User: The target is nucleoside 2-deoxyribosyltransferase from Candidatus Paceibacterota.

Target: MKIFFSTSPRAKQDYSQEIERIYSYLDKNGLQLTDEIIRNVTEDEFYSWNDAQRKKYYVNTMHAIKKADICIFEATYPSLGVGHLINQALINGKPVITMYTNGKKPFMLDSADIDKITLVEYDKTNLETVLSSALEYAKEDSDVRFDFLISAAIGRYLNWISRVKKIPRSVFLRGMIEERMKADAEYGEV

Starting nanobody: QVQLQESGGGLVQAGGSLRLSCAASGRTSSIRAMGWFRQAPGTEREFVAAINVRTDPTYYADSVKGRFTISIDKAKNTVYLQMNSLKPEDTAVYYCAALVIRRGANAEFYWGQGTQVTVSS

Predicted starting complex, target first:
């Protein structure tokens, strides 16, 4: 399973131990990082980059997000850059875990697809427990392949409604099930 | 709304054992982890043990490794802390905690009211 992890380089001033604990957890649990640039760069070095270096970083970061199965962000330090990367992960259909500590919840973390964001507070004592639980949730919330036989009548209806609504059959089916899931209040607590 | 009810605390001699229980009720299907924290007078609350309720990895504070065992009865949504070889330093109020993760909402921690454990020397 491939993981993209990022945070603000400015977070290293006060949260370097927490950042390294996240990296160490991922290494020890056999999770493959798609990128380690933030781990290996100093704050001063990062913010001294010229335009070409910044563009190369951005291109490589977008590629690393696209390769990942799950994206994790440490967002205690306020950062427009981290906010942008979160949105890019969501645009690419990636489950997003956003972690913060010390009550510093990321302000105005709104997205077009909040269903794909897990926002969780951690502390020095529970970081690994929180991270492991969020990763298990994100795996379960990932899209899965599911197939089964349908009747010819169902097949004809799906073809018809797909043409009428100009959407793929799979999009229509997922939408129907998602509406039922929202209407089933007891299940909405899972 | 998750409610947590601890039980099993009490007074025990050093070297003895106790078993704490924490039953979760309410909307428990979204619980992803349960665990125990403790707080002695004049100290900050400290982590003791946790278990991932879906996949069963366990985590322990160094101070309790080898002496305490966390386990879960998933059918009852109940987590247990078996505390062996108890020391006076283990004297504290023990709090159950549950981490809830739901689709479209912030993850939340829920806490029990605590149960007193006292280890006499």
């Amino acid at each position: 399973m491939k993981i993209f992890f990022s945070t603000s380089p400015r977070a290293k001033q006060d949260y370097s131990q927490e950042i390294e604990r996240i990296y160490s957890y991922l290494d020890k649990n056999g999770l493959q990082l798609t990128d380690e640039i933030i781990r290996n760069v100093t704050e001063d070095e990062f913010y001294s980059w010229n335009d070409a270096q910044r563009k190369k970083y951005y291109v490589n970061t977008m590629h690393a997000i696209k390769k990942a199965d799950i994206c994790i962000f440490e967002a205690t330090y306020p950062s427009l850059g981290v906010g942008h990367l979160i949105n890019q992960a969501l645009i690419n259909g990636k489950p997003v875990i956003t972690m913060y500590t010390n009550g510093k919840k990321p302000f105005m973390l709104d997205s077009a697809d909040i269903d794909k964001i897990t926002l969780v507070e951690y502390d020095k004592t529970n970081l690994e427990t929180v991270l492991s639980s969020a990763l298990e949730y994100a795996k379960e919330d990932s899209d899965v392949r599911f197939d089964f036989l349908i009747s010819a009548a169902i097949g004809r209806y799906l073809n018809w409604i797909s043409r009428v609504k100009k959407i793929p059959r799979s999009v229509f089916l997922r939408g129907m099930i998602e509406e039922r899931m929202k209407a089933d209040a007891e299940y909405g607590e899972v | 709304q998750v409610q947590l009810q601890e039980s099993g605390g009490g007074l025990v001699q050093a070297g003895g054992s106790l078993r704490l229980s924490c039953a979760a009720s309410g909307r428990t299907s979204s619980i992803r982890a349960m665990g125990w924290f403790r707080q002695a007078p004049g100290t900050e609350r400290e982590f003791v043990a946790a278990i991932n309720v879906r996949t069963d990895p366990t985590y322990y504070a160094d101070s309790v490794k080898g002496r305490f065992t966390i386990s879960i009865d998933k059918a009852k949504n109940t987590v247990y802390l078996q505390m062996n070889s108890l020391k006076p330093e283990d004297t504290a109020v023990y709090y159950c905690a549950a981490l809830v993760i739901r689709r479209g909402a912030n993850a939340e921690f829920y806490w029990g009211q605590g149960t007193q454990v006292t280890v006499s020397s």

Advisor: Everything said here about structures and binding comes from computational prediction, not measurement.

User: Numbering each chain sequentially, the nanobody's L99 in CDR3 packs on the target's V130. What does L99Y do?

Advisor: Predicted binding is improved. Y99 keeps V130 and reaches the target's S133, probably because the ring covers more of that helix, although the nanobody's A50, N106 and A107 lose some packing. This mutant becomes the parent.

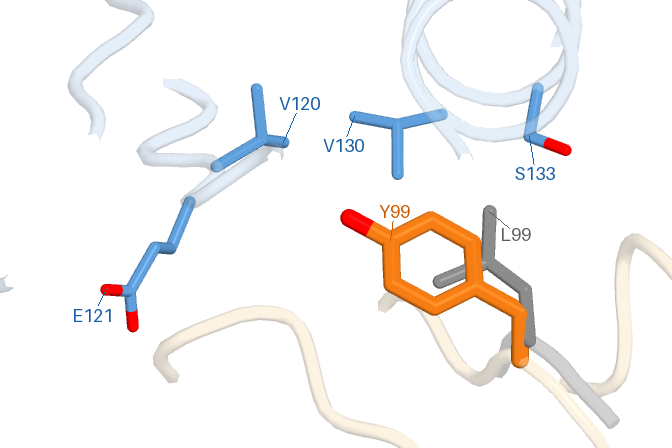
L99Y near V130 and S133, with the old side chain gray, the new one orange and target residues blue. Only one of the repeated predictions is pictured each time, with dashes for its possible hydrogen bonds; a bond that most other predictions lack is treated as absent in the text.

User: What about Y99G+I101T+F109G, all in CDR3? On the target, Y99 touches V130 and S133, I101 touches S133, A134 and Y137, and F109 touches N126 and V130.

Advisor: Predicted affinity decreases sharply, and no reliable binding mode emerges. Stripping so much nonpolar surface is the likely cause, but no single mutation can be blamed.

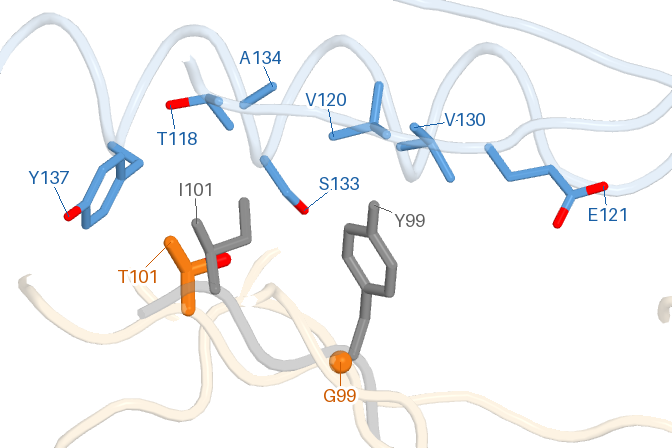
Y99G and I101T laid onto the parent's pose, near the target's V130, S133, A134 and Y137.

User: R103 in CDR3 has a salt bridge with the target's D141 and a backbone hydrogen bond to Y137. How does R103W fare?

Advisor: It is inferior by the score. W103 keeps the hydrogen bond and rests against the target's E178 and K182, which apparently does not make up for the lost charge pairing.

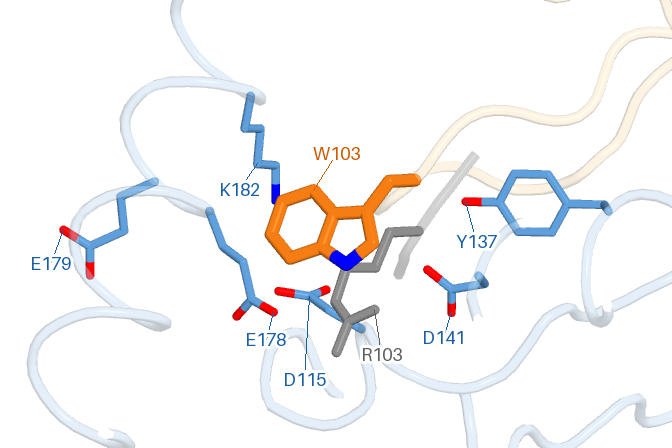
R103W with the target's Y137, D141, E178 and K182.

User: And R32K+R54S+N106P? R32 in CDR1 lies against the target's S133 and Y137. Both it and R54 in CDR2 pair with the target's E140, while N106 in CDR3 hydrogen-bonds to the target's K105.

Advisor: This mutant is far less likely to bind, by the model, which cannot place it with confidence. Altered charge pairs or a stiffened loop could each be responsible.

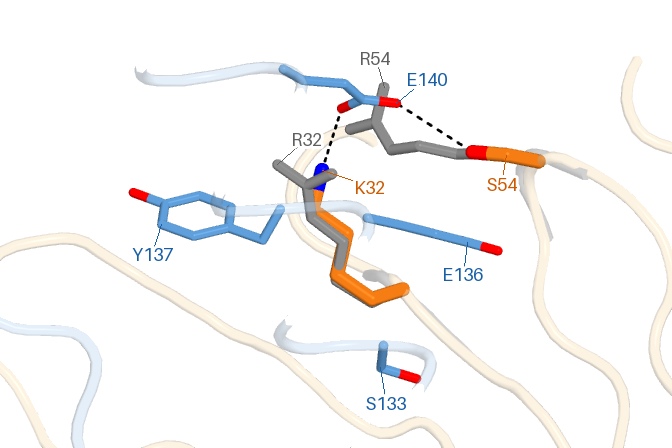
R32K and R54S near the target's S133, E136, Y137 and E140.

User: What if N106, the partner of the target's K105, is changed alone, as N106P?

Advisor: That is a large predicted loss, again without a dependable pose. Proline cannot make the side-chain hydrogen bond, and it may distort the backbone next to the nanobody's A107, which pairs with the target's L119. It could account for the previous result alone, so R32K and R54S remain unjudged.

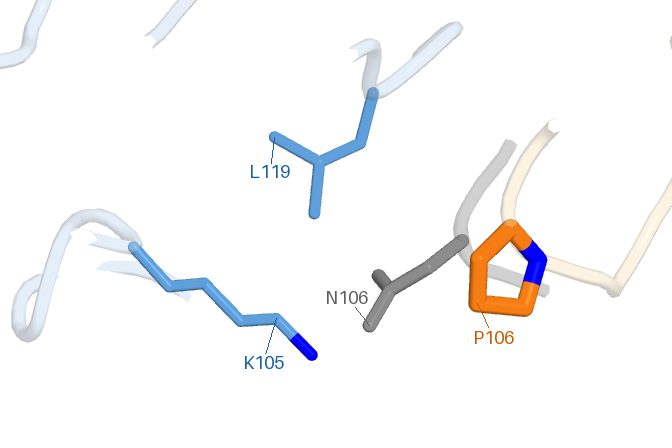
N106P beside the target's K105 and L119.

User: R54 forms a salt bridge with the target's E140. What happens with R54K?

Advisor: Predicted binding is unchanged. Lysine makes the same bridge, suggesting that either positive side chain serves. The parent keeps R54.

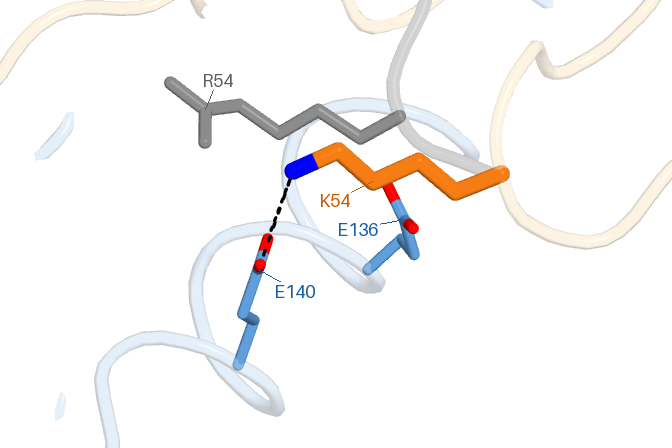
R54K with the target's E136 and E140.

User: I101 sits against the target's S133, A134 and Y137. How does I101L compare?

Advisor: It is far inferior by the score. L101 touches S133 and Y137 but not A134, and the nanobody's R103 gains a hydrogen bond to the target's D115 backbone. These small shifts hardly explain the drop, though isoleucine's branching near the backbone may fit better.

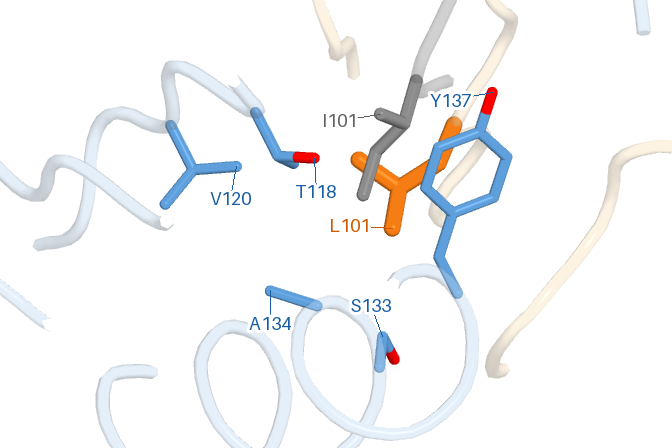
I101L among the target's T118, S133, A134 and Y137.

User: Consider S29Y+G104R+F109Y. S29 in CDR1 hydrogen-bonds to the target's G188 backbone, G104 in CDR3 grazes its D115, and F109 packs on its N126 and V130.

Advisor: Predicted affinity stays about level. Y29 lies on the target's Y187, R104 forms salt bridges with D113 and D115, and Y109 hydrogen-bonds to N126. The new contacts may simply offset those given up, and none of these mutations is kept.

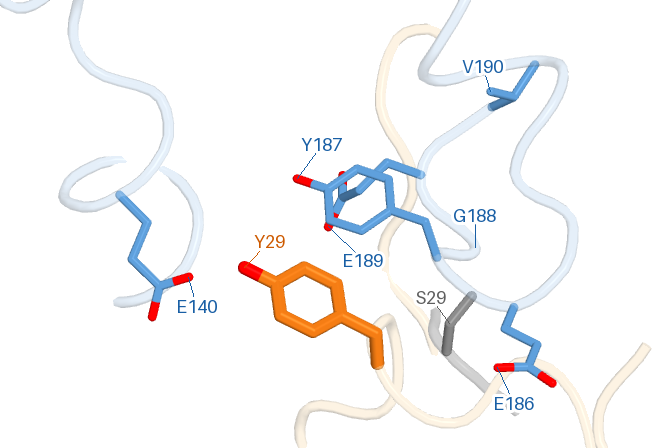
S29Y near the target's Y187 and G188.

User: What does I101G do to the contact with the target's S133, A134 and Y137?

Advisor: Predicted binding is greatly reduced, leaving no trustworthy pose. Glycine probably leaves a gap against the helix and loosens CDR3.

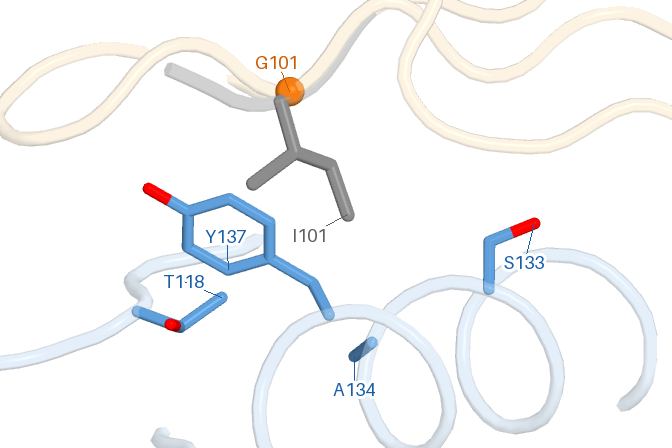
I101G with the target's T118, S133, A134 and Y137.

User: And I101E, facing those same three residues?

Advisor: The model finds it much less likely to bind and settles on no pose. Burying a charge in this largely nonpolar spot would be costly. Together with leucine and glycine, this suggests that both shape and hydrophobicity matter here.

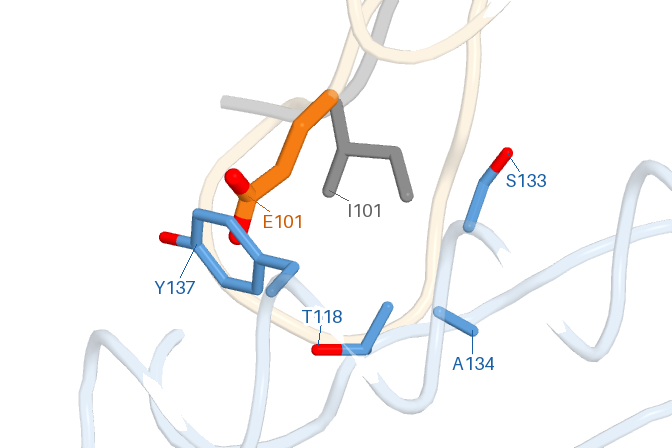
I101E laid onto the parent's pose, near the target's S133, A134 and Y137.

User: How about Y59K+Y99V+R103N? Y59 in CDR2 packs on the target's E128 and hydrogen-bonds to S132, Y99 covers V130 and S133, and R103 engages Y137 and D141.

Advisor: The result is a large predicted loss, with the placement uncertain. Two aromatic rings and a salt bridge go at once, so their shares cannot be separated.

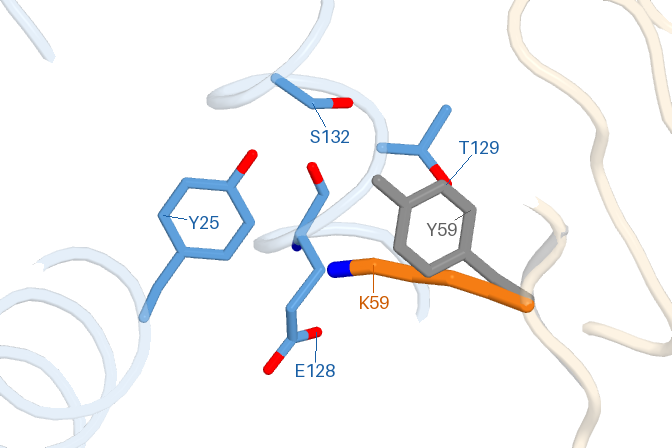
Y59K laid onto the parent's pose, near the target's E128, T129 and S132.

User: What about R32F+N106E+F109W? On the target, R32 contacts S133, Y137 and E140, N106 bonds to K105, and F109 touches N126 and V130.

Advisor: Predicted affinity increases greatly, making this the new parent. F32 gives up the salt bridge but spreads over the target's S133, E136, Y137 and E140. E106 forms a salt bridge with K105, hydrogen-bonds to Y100 and packs on Y100 and L119, while W109 shifts to T129. CDR2 gains packing on T129 but loses hydrogen bonds to E136. Broader packing and the new charge pair plausibly help, though the credit belongs to the set.

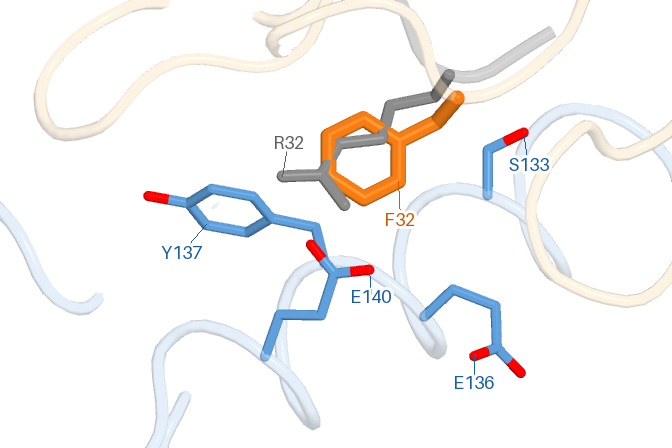
R32F against the target's S133, E136, Y137 and E140.

User: S30 in CDR1 has no lasting contact with the target. What does S30I do?

Advisor: Predicted binding is essentially unchanged. I30 makes no steady contact either, and although the nanobody's I101 picks up the target's A134, the parent stays.

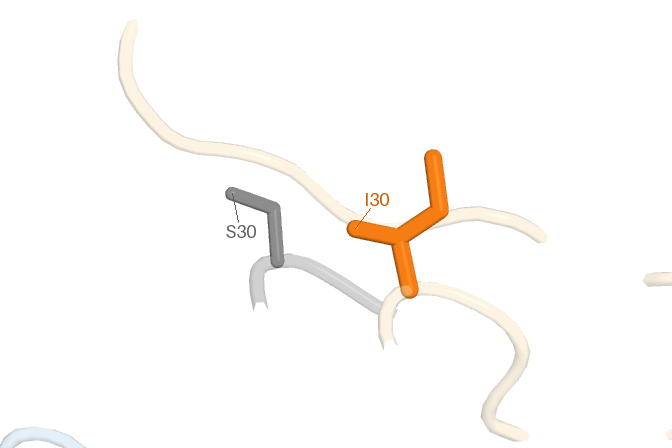
S30I, with no target residue close enough to draw.

User: P57 in CDR2 also lacks a steady contact. And P57S?

Advisor: It is superior by the score and is carried forward. S57 still makes no lasting contact, but the nanobody's N52 gains a hydrogen bond to the target's S132 backbone, and T55 packs on E136. Removing proline may let CDR2 settle against the helix.

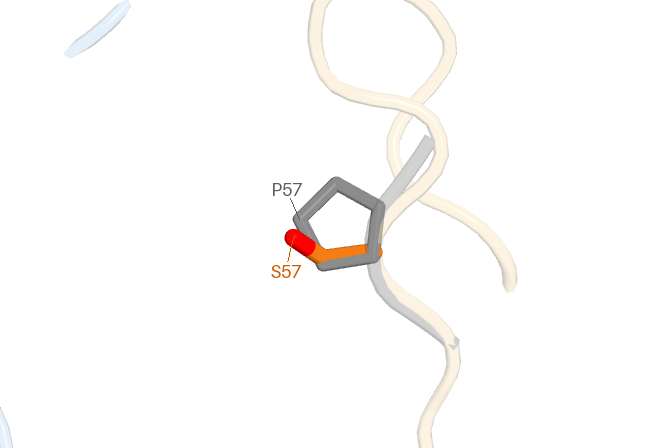
P57S, with the old binder laid onto the new pose and no target residue close enough to draw.

User: A107 in CDR3 makes a backbone-to-backbone hydrogen bond with the target's L119. What follows from A107P?

Advisor: There is no clear predicted gain or loss. Proline lacks an amide hydrogen, and the bond disappears, along with E106's hydrogen bond to the target's Y100 and its packing on L119. New packing on the target's T118 may compensate. A107 is retained.

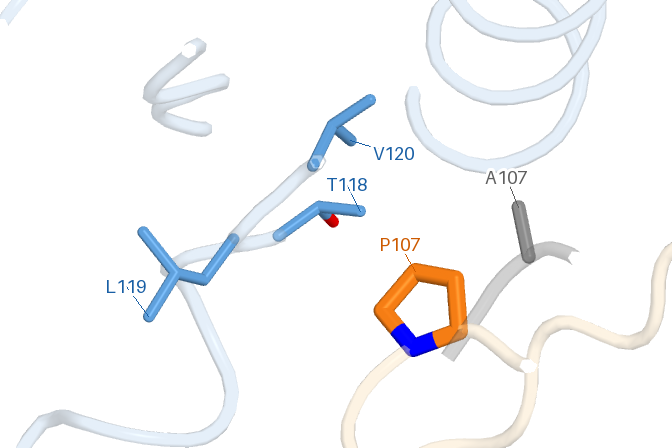
A107P beside the target's T118, L119 and V120.

User: E108 in CDR3 has no stable partner on the target. How does E108R do?

Advisor: It is about as likely to bind, by the model. R108 finds no partner either, so charge here seems to matter little, and E108 stays.

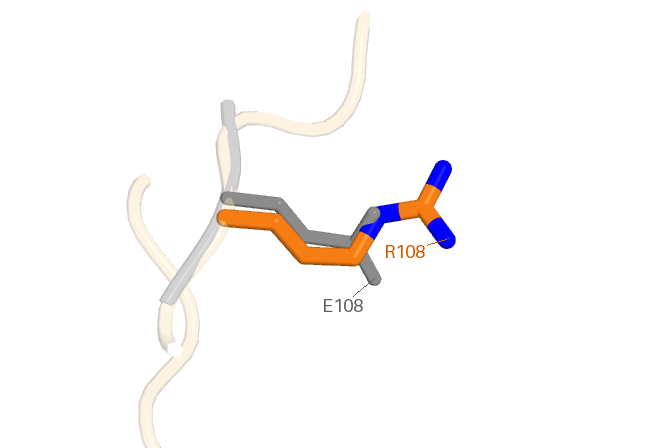
E108R, with no target residue close enough to draw.

User: F32 lies across the target's S133, E136, Y137 and E140. What about F32A?

Advisor: Predicted binding is reduced. A32 reaches only S133, and the nanobody's N52 loses a hydrogen bond to the target's S132. The ring's broad coverage appears to contribute, so F32 remains.

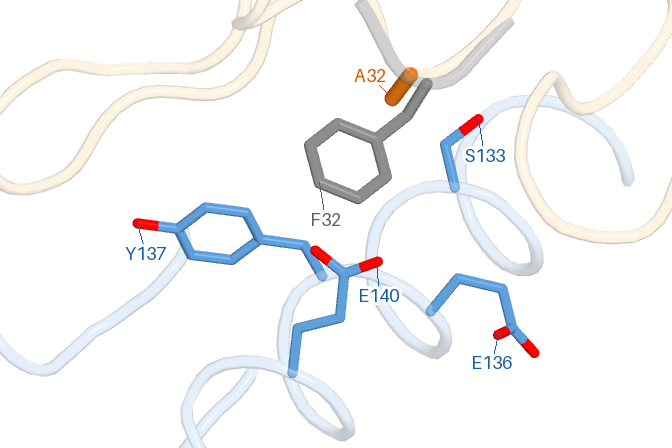
F32A with the target's S133, E136, Y137 and E140.

User: Which design is best overall, and what does this target want?

Advisor: The best carries R32F+P57S+L99Y+N106E+F109W. It is far superior to the start by the score, with a confidently predicted interface.

Final nanobody: QVQLQESGGGLVQAGGSLRLSCAASGRTSSIFAMGWFRQAPGTEREFVAAINVRTDSTYYADSVKGRFTISIDKAKNTVYLQMNSLKPEDTAVYYCAAYVIRRGAEAEWYWGQGTQVTVSS

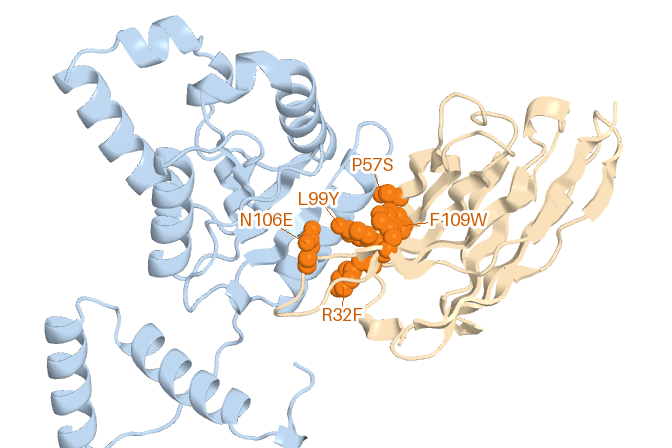
The final complex, with the target pale blue, the nanobody pale orange and side chains that differ from the start as orange spheres.

The predictions favor broad packing along the target's helix from E128 to E140. On the nanobody, that means isoleucine at 101, tyrosine at 99 and a large side chain such as phenylalanine at 32. Y59 and N52 add hydrogen bonds to the target's S132.

Around this core, they favor arginine or lysine at 54 facing the target's E140, arginine over tryptophan at 103, and serine over proline at 57. Glutamate at 106, facing the target's K105 and Y100, and tryptophan at 109, on its T129, are supported only in combination with F32.

The models tolerate the changes tried at nanobody positions 30, 107 and 108. They argue against leucine, glycine or glutamate at 101, proline at 106, alanine at 32, and removing several large interface side chains together.